Designing a minibinder against a surface-adhesin protein E-like domain

An arginine projects from a strand in the middle of this site, between a hydrophobic patch and a pair of acidic residues. It belongs to the target, a surface-adhesin protein E-like domain-containing protein from unclassified Betaproteobacteria. All structures and binding effects described here are computed, and none is measured.

Target sequence: MKLIYFCCLLVFYSKAFAEWRQITKDDEKIYFVESNFIVPHLNDRRMAKELHELRNISEDGVTSLRIRSEFNCKMKETRILAMDKVAGEMGVGKIISFQEEPSEWESINNDKSRNEVLNFVCSK

Starting binder sequence: SIILYILFQISMEIEKLKRFVKKNPKDKKIDDIIYEILDRLESIVEVLFPIVKKADDEIEKFFGGN

Here is the predicted structure of the unmutated complex.
């Protein structure tokens, strides 16, 4: 077996270690953030990549959500910039549906899990 | 960092192009090649982002430590 194949496997393995950090979980899903892909910008805002791993596959076959989010750290608000609903685990696989239009800003005062994600993103 | 902001935006544009290709199939062989190219570009951005962030941090340490 060629050494090149071993090197390629090591590269893929190394990349997998760097991608998703689990922040919290609840009865419906596990919340991850790409901790090295958080971008602060104007007005205490930060852009980040989120992953929601669903504990139960949806009727449509969705297993995970890949989300591009923006957080307002001062106002404790968030919005979705884009989202893919994905058939495979951990954001891998066929895109079942997607949203490309940013949502309106949403207060997360009543959502413990989303507050933990915001606190992590805003601490960076 | 403006570079990090641009990398984030490039990553979003790559995803948008991947959705466009999936939504508007033309020729399976060509579409598969384009999608694979976009996947590779996305992987490159994911690798570059922490490198650029680390470089920005080191530059700031160097000048701030003078």
């Amino acid at each position: 077996m060629k050494l090149i194949y071993f090197c390629c496997l090591l590269v893929f393995y190394s990349k997998a270690f760097a991608e998703w950090r689990q922040i919290t979980k609840d009865d419906e899903k596990i919340y991850f953030v790409e901790s090295n892909f958080i971008v602060p910008h104007l007005n205490d805002r930060r852009m980040a990549k989120e992953l929601h791993e669903l504990r139960n596959i949806s009727e449509d076959g969705v297993t995970s959500l890949r989300i591009r989010s923006e957080f307002n750290c001062k106002m404790k608000e968030t919005r979705i910039l884009a989202m893919d609903k994905v058939a495979g685990e951990m954001g891998v696989g066929k895109i079942i549906s997607f949203q490309e239009e940013p949502s309106e800003w949403e207060s997360i005062n009543n959502d413990k899990s989303r507050n933990e994600v915001l606190n992590f993103v805003c601490s960076k | 960092s403006i570079i990090l902001y641009i990398l984030f935006q490039i990553s979003m544009e790559i995803e948008k192009l991947k959705r466009f290709v999936k939504k508007n199939p033309k020729d399976k062989k060509i579409d598969d090649i384009i999608y694979e190219i976009l996947d590779r570009l996305e992987s490159i951005v994911e690798v570059l982002f922490p490198i650029v962030k680390k470089a920005d941090d080191e530059i700031e340490k160097f000048f701030g430590g003078n």

The 66-residue binder lays two helices across the site around that arginine, Arg68. Each design makes substitutions in the baseline, the best binder so far, and only an improvement is carried forward.

Problem: Binder Met12 rests on target Arg68 and Leu81, and binder Phe49 on target Asn36, Phe37 and Val39. Does the M12L/F49K variant represent a predicted improvement in binding?

Solution: No, a regression, with no reliable placement on the target. Lysine probably suits the hydrophobic patch poorly, though Leu12 of the binder may share the blame.

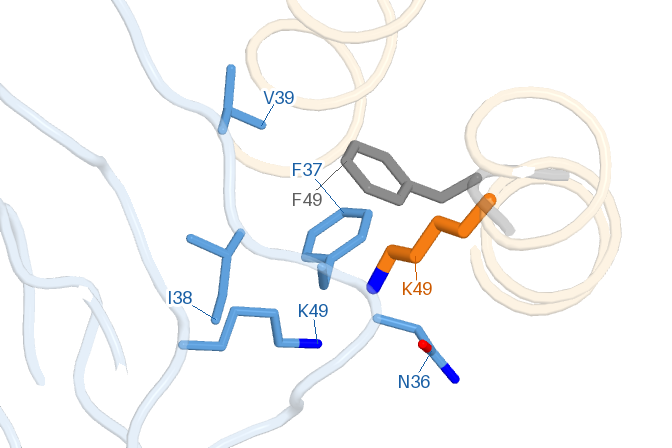
F49K, overlaid on the earlier pose, with the old side chain gray, the new one orange and target residues, including Phe37 and Val39, blue. The close-ups each come from a single predicted structure, whose polar contacts are dashed; the description keeps to bonds found in a majority of the models.

Problem: Binder Lys22, in the first helix, has no steady target contact. After K22E, how well is this binder expected to bind?

Solution: Probably better than before, and this becomes the baseline. The glutamate grazes target Lys94 and Ile95, while binder Glu46 loses its salt bridge to target Lys49. Opposite charges may help near Lys94, but such light contact explains little.

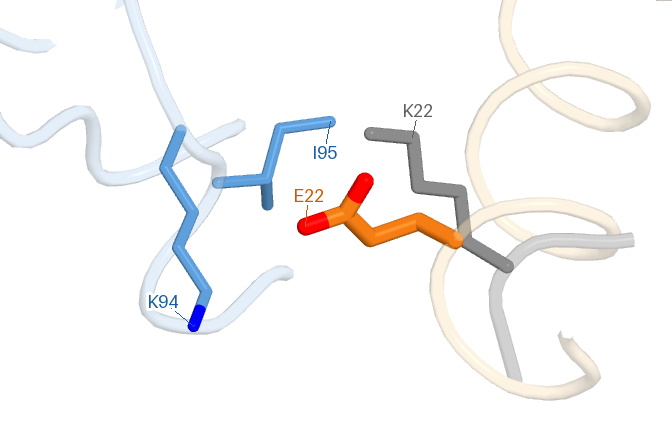
K22E beside target Lys94 and Ile95.

Problem: Binder Arg19 forms salt bridges with target Asp84 and Glu100 and lies against Phe98. Is modelled complex formation favored or disfavored by R19Y?

Solution: Strongly disfavored, and no dependable pose emerges. Tyrosine offers a ring but no positive charge, which the acidic pair probably requires.

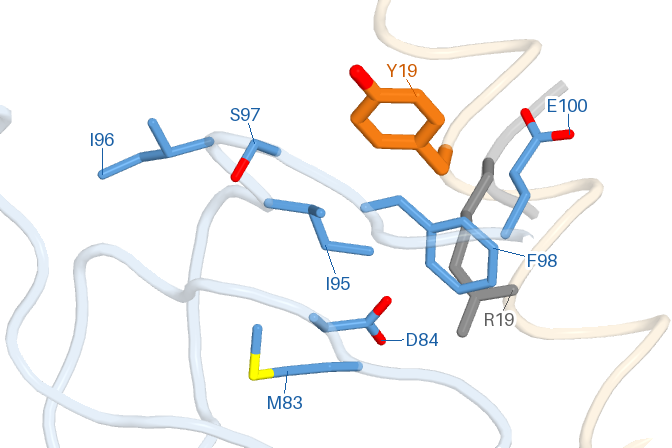
R19Y near target Asp84, Phe98 and Glu100.

Problem: Binder Phe8 nestles among target Phe37, Val39, Met47, Ala48, Lys49 and Arg68. Binder Glu15 sits near target Asp84, while binder Lys16 brushes target Glu100 and binder Glu22 brushes target Lys94 and Ile95. F8I/E15D/K16Y/E22P: keep or toss, binding-wise?

Solution: Toss; predicted binding worsens greatly, and the pose is uncertain. Isoleucine may underfill the pocket and proline may disrupt the helix, but the effects cannot be separated.

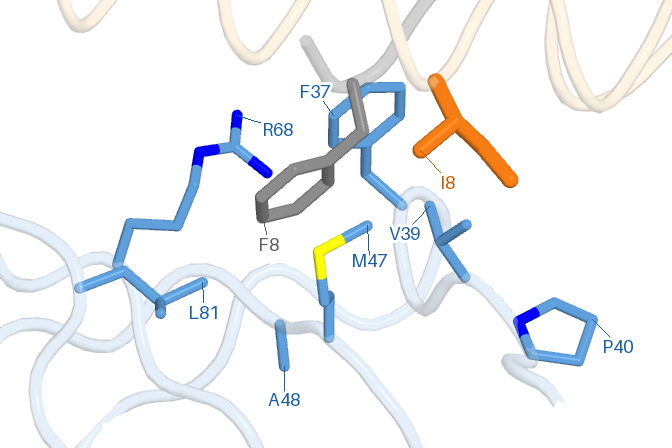
F8I among target Phe37, Val39, Met47 and Arg68.

Problem: Binder Tyr5, early in the first helix, leans on target His41 and Met47. Does Y5I undermine what the baseline already does well?

Solution: No, predicted binding keeps pace, and the baseline stays. Isoleucine touches the same residues, suggesting that nonpolar bulk suffices here. Binder Glu22 also settles against target Ile95.

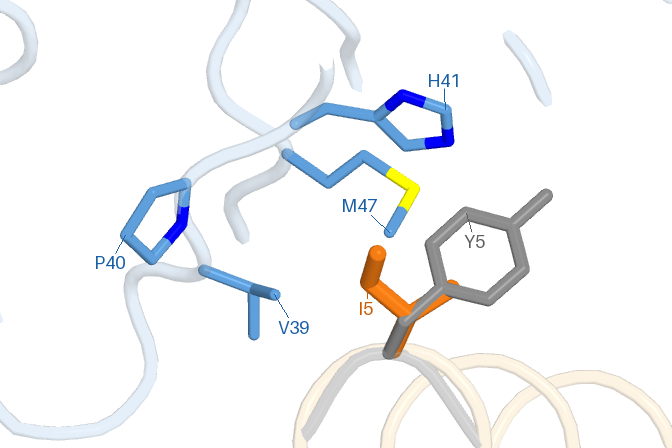
Y5I beside target His41 and Met47.

Problem: Binder Leu4 touches target Val39, and binder Ser11 touches target Phe37 and hydrogen-bonds to Arg68. The binder's Phe8 fills the pocket and its Arg19 bridges the acidic pair. Does L4I/F8V/S11N/R19N improve predicted binding?

Solution: No, it is a large regression, without a trustworthy pose. Lost pocket filling and lost charge pairing are both plausible causes.

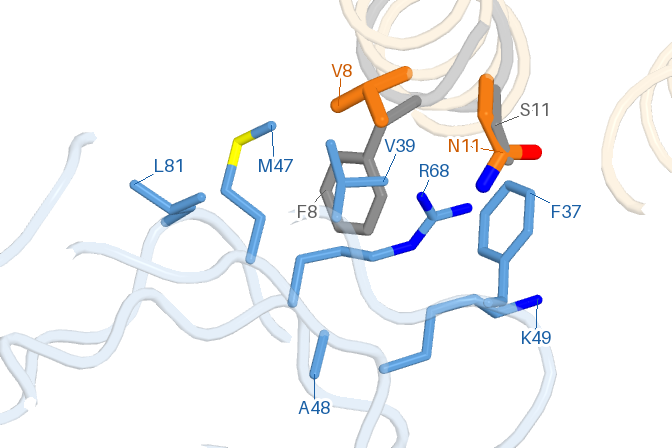
F8V and S11N, overlaid on the earlier pose, near target Phe37, Met47 and Arg68.

Problem: Binder Glu15 lies near the like-charged target Asp84, and binder Lys23 rests on target Phe98. After E15R/K23L, how well is this binder expected to bind?

Solution: Probably less well than before. Binder Arg15 bridges target Asp84 and Glu100, and the leucine still meets Phe98. However, binder Arg19 loses its bridge to Glu100, and binder Phe8 loses target Lys49 and Arg68. The two binder arginines may compete for partners.

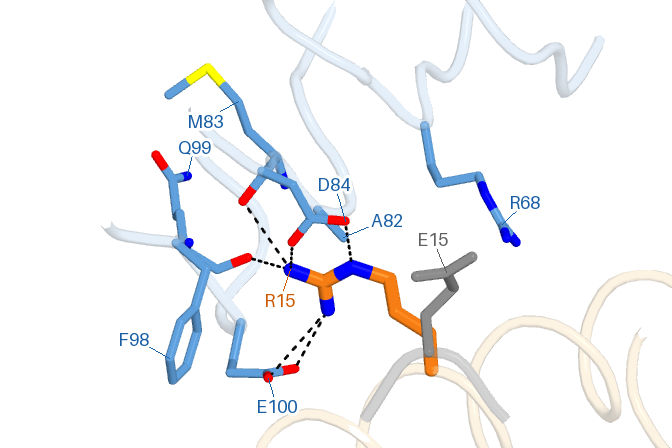
E15R near target Arg68, Asp84 and Glu100.

Problem: Binder Phe8 occupies the pocket, binder Lys23 meets target Phe98, and binder Phe20 and Pro50 have no steady contacts. Is modelled complex formation favored or disfavored by F8W/F20H/K23V/P50Q?

Solution: Favored, and all four substitutions enter the baseline. Tryptophan keeps the pocket contacts, histidine hydrogen-bonds to target Glu100, valine covers target Ile95 and Phe98, and glutamine reaches target Asn36. Binder Leu4 leaves target Val39. Broader coverage probably helps, though no single substitution can take the credit.

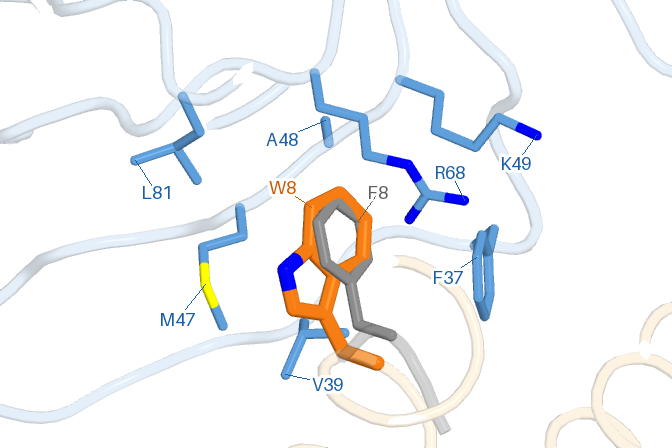
F8W among target Phe37, Val39, Met47 and Arg68.

Problem: Binder Ser11 and Met12 both engage target Arg68, binder Arg19 bridges the acidic pair, and binder Glu22 hydrogen-bonds to the backbone of target Ile95. S11Y/M12L/R19H/E22R: keep or toss, binding-wise?

Solution: Toss; computed binding falls sharply, and the binder cannot be placed reliably. Tyrosine may crowd Arg68, while the shorter, mostly neutral histidine probably cannot replace arginine.

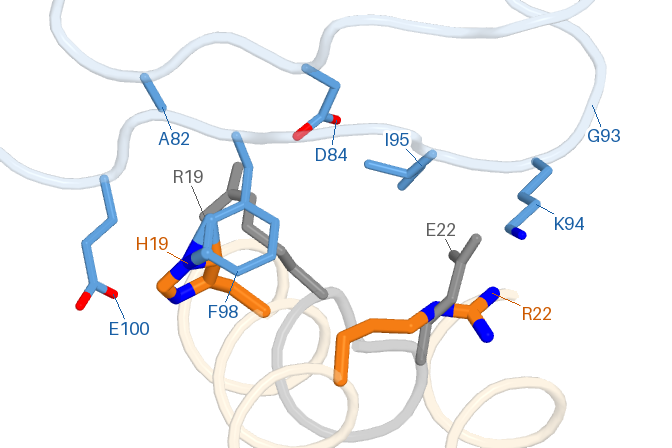
R19H and E22R near target Asp84, Lys94, Ile95 and Glu100.

Problem: Binder Met12 contacts target Arg68 and Leu81, and binder Glu22 holds target Ile95. Does M12K/E22D undermine what the baseline does well?

Solution: No, predicted binding keeps pace, and neither substitution is retained. The lysine keeps Arg68 but loses Leu81, while the aspartate adds a salt bridge to target Lys94. Gain and loss may cancel.

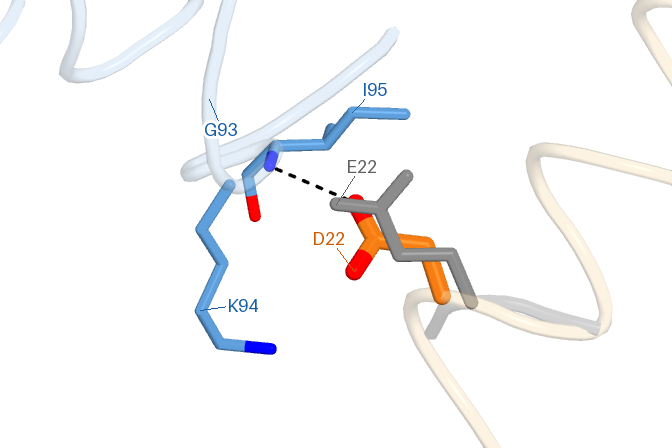
E22D beside target Gly93, Lys94 and Ile95.

Problem: Binder Ile30, in the second helix, makes no lasting target contact. Does the I30L variant represent an improvement in binding?

Solution: No; predicted binding is neither better nor worse, so isoleucine stays. Leucine also remains off the interface, which likely explains the tie.

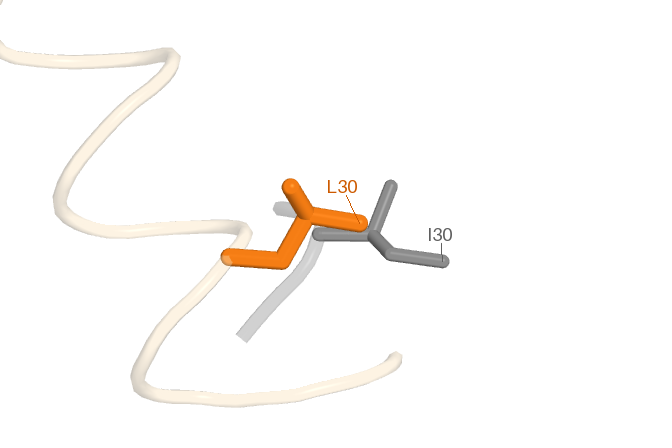
I30L, with no target residue close enough to draw.

Problem: Binder Trp8 fills the pocket, and binder Lys16 lies against target Glu100. After W8Y/K16R, how well is this binder expected to bind?

Solution: Probably about as well as before, leaving the baseline unchanged. Tyrosine loses target Lys49 but hydrogen-bonds to the backbone of target Ala48, and arginine keeps Glu100. The pocket seems to accept different aromatic rings.

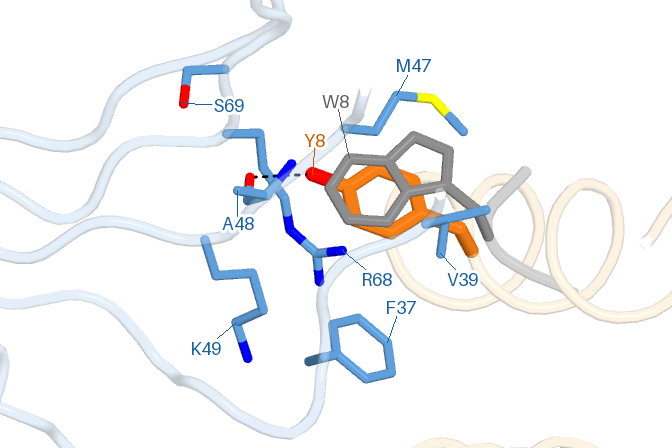
W8Y among target Phe37, Met47, Ala48 and Arg68.

Problem: Binder His20 hydrogen-bonds to target Glu100. Is modelled complex formation favored or disfavored by H20Y?

Solution: Neither; formation is essentially unaffected, and histidine stays. Tyrosine finds no steady partner, and binder Met12 and Lys16 lose target Leu81 and Glu100 respectively. The hydrogen bond appears dispensable.

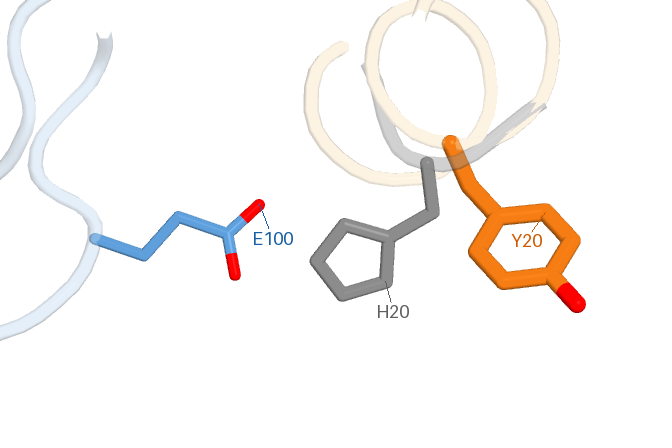
H20Y near target Glu100.

Problem: Binder Glu15 now forms a salt bridge with target Arg68, close to Asp84, and binder Glu22 bonds to the backbone of target Ile95. E15D/E22K: keep or toss, binding-wise?

Solution: Keep; predicted binding improves, giving a new baseline. Aspartate preserves the bridge, and the restored lysine touches Ile95 without the hydrogen bond. Binder Leu4, Trp8 and Glu42 gain target Pro40, Leu81 and Lys49 respectively. Since lysine earlier fared worse than glutamate at position 22, the shorter acid at 15 may allow a closer fit, but no design isolates it.

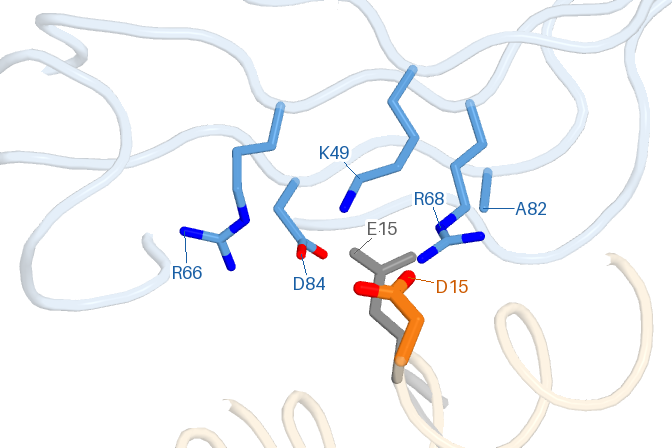
E15D near target Arg66, Arg68 and Asp84.

Problem: Binder Asp15 pairs with target Arg68. Does D15W undermine what the baseline already does well?

Solution: Yes, it severely undermines predicted binding. Tryptophan spreads over target Arg68, Ala82, Met83 and Asp84 but forms no salt bridge, and binder Leu4 and Trp8 lose their newly gained contacts. Bulk here probably unseats the helix as well as removing a useful charge.

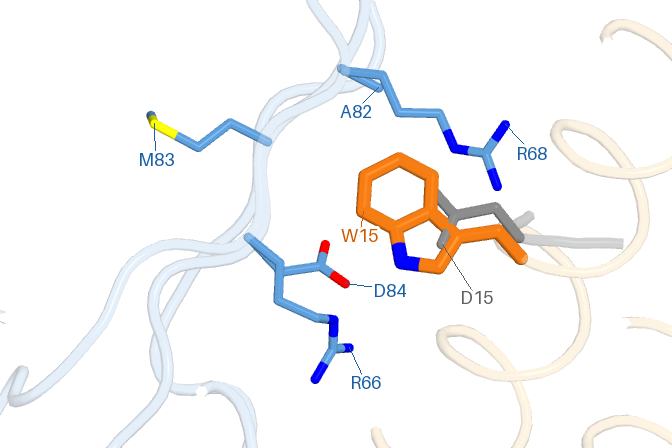
D15W against target Arg68, Ala82, Met83 and Asp84.

Problem: Binder Leu4 rests on target Pro40, and binder Tyr5 on target His41 and Met47. Binder Leu7 and Lys16 skim target Phe37 and Glu100 respectively. Does L4N/Y5W/L7M/K16W improve predicted binding?

Solution: No, it is a large regression. Binder Trp16 hydrogen-bonds to Glu100, but the other new side chains only graze the target, and binder Lys22 and Val23 lose target Ile95 and Phe98 respectively. Looser packing at both ends of the helix may be responsible.

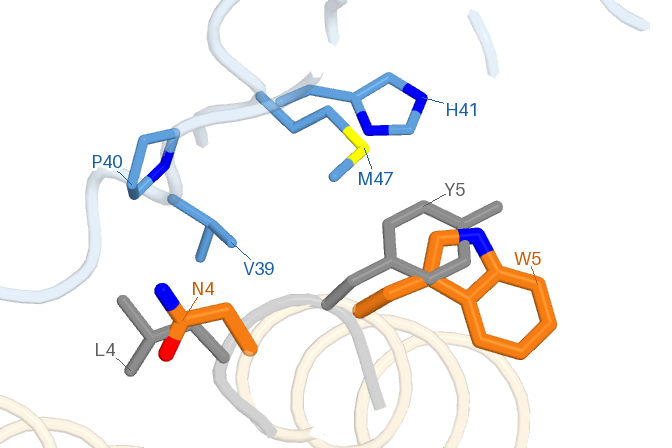
Y5W and L4N near target Val39, Pro40, His41 and Met47.

Problem: Binder Trp8 spans the pocket from target Phe37 to Leu81, and binder Glu42 bridges target Lys49 and Arg68. After W8Q/E42D, how well is this binder expected to bind?

Solution: Probably far less well than before. The pose shifts, glutamine reaches only target Val39 and Met47, and aspartate has no steady contact. The pocket likely misses its ring, and the shorter acid may fall short of its partners.

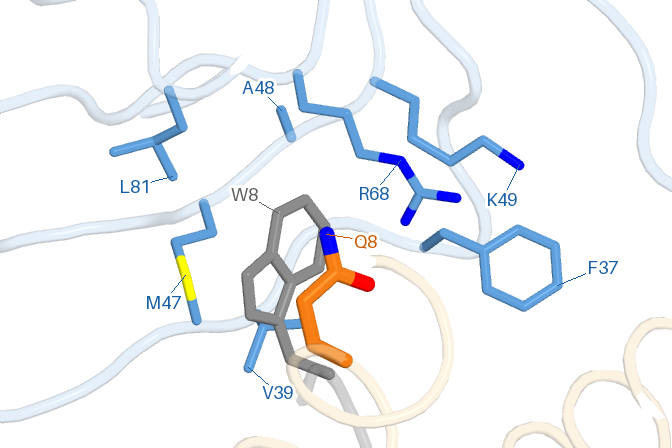
W8Q among target Phe37, Val39, Met47 and Leu81.

Problem: Binder Leu4 meets target Pro40, binder Arg19 bridges the acidic pair, and binder Val23 covers target Ile95 and Phe98. Binder Glu46 touches target Phe37 and pairs with Lys49. Is modelled complex formation favored or disfavored by L4A/R19K/V23W/E46D?

Solution: Strongly disfavored. Lysine preserves the salt bridges and tryptophan adds target Ile96, but alanine and aspartate scarcely reach the target, and binder Glu42 loses its bridge to target Arg68. The shortened side chains may cost more than the added bulk supplies.

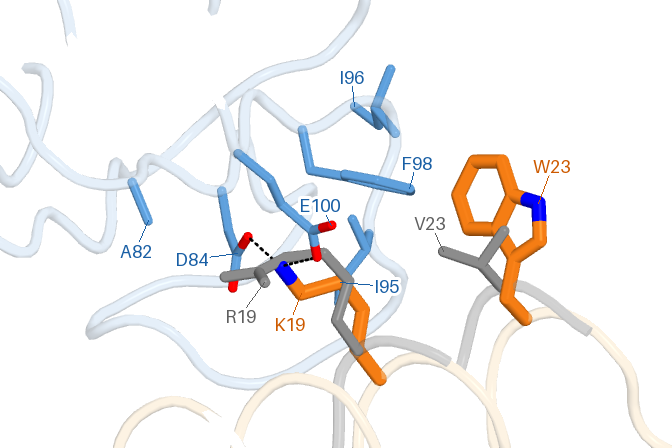
R19K and V23W near target Asp84, Ile95, Phe98 and Glu100.

Problem: Binder Leu4 touches target Pro40, binder Leu7 skims target Phe37, and binder Glu46 pairs with target Lys49. Binder Phe49 lies along target Phe37 to Pro40. L4F/L7Q/E46W/F49Q: keep or toss, binding-wise?

Solution: Toss; predicted binding worsens greatly. In a shifted pose, tryptophan hydrogen-bonds to target Glu34, both glutamines contact only Phe37, and the new phenylalanine makes glancing contact. Losing hydrophobic cover and a salt bridge together probably dislodges the second helix.

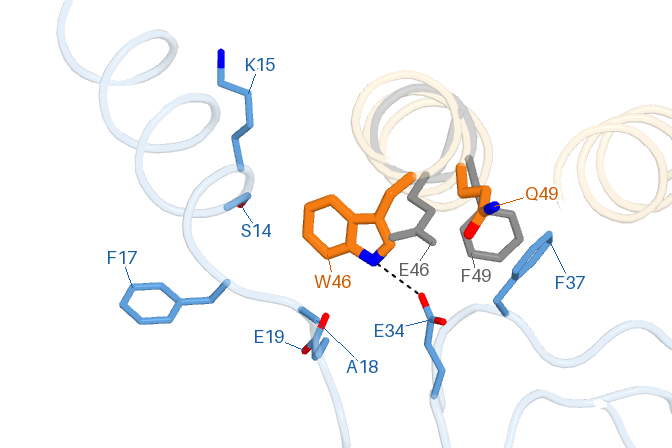
E46W and F49Q, with the old binder overlaid on the new pose, near target Lys15, Glu34 and Phe37.

The best design overall is the one reached with E15D/E22K. It differs from the start by F8W/E15D/F20H/K23V/P50Q, has a confidently modelled interface, and is predicted to bind far better than the starting binder.

Final binder sequence: SIILYILWQISMEIDKLKRHVKVNPKDKKIDDIIYEILDRLESIVEVLFQIVKKADDEIEKFFGGN

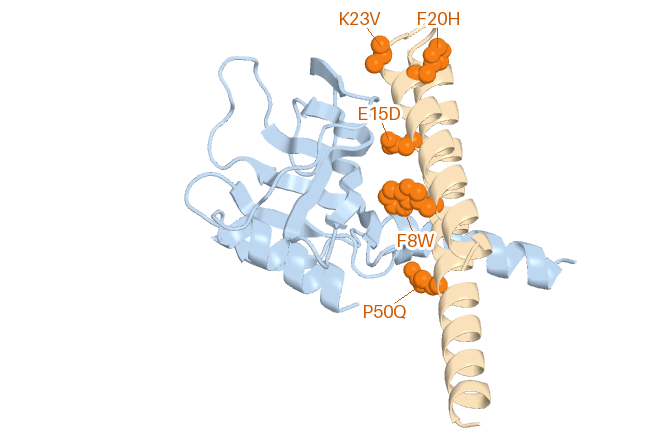
The whole final complex, with the target pale blue, the binder pale orange and side chains that differ from the start as orange spheres.

The predictions favor an aromatic ring at binder position 8, in the pocket beside target Phe37 and Met47, and arginine at binder position 19, facing target Asp84 and Glu100. Around target Arg68, they favor a binder with a small hydrogen-bonding serine at 11, a short acid at 15 and glutamate at 42. Binder Glu46 pairs with target Lys49, and hydrophobic side chains at binder positions 4, 5, 23 and 49 cover the edges. Much of this evidence comes from combined substitutions, so it is firmest for positions 15 and 19, which are also changed alone.

The predictions tolerate some variation at binder positions 5, 12, 16, 20, 22 and 30. They argue against a smaller nonaromatic residue at 8, a bulky or positive one at 15, an uncharged one at 19, shortened acids at 42 and 46, and a polar residue at 49.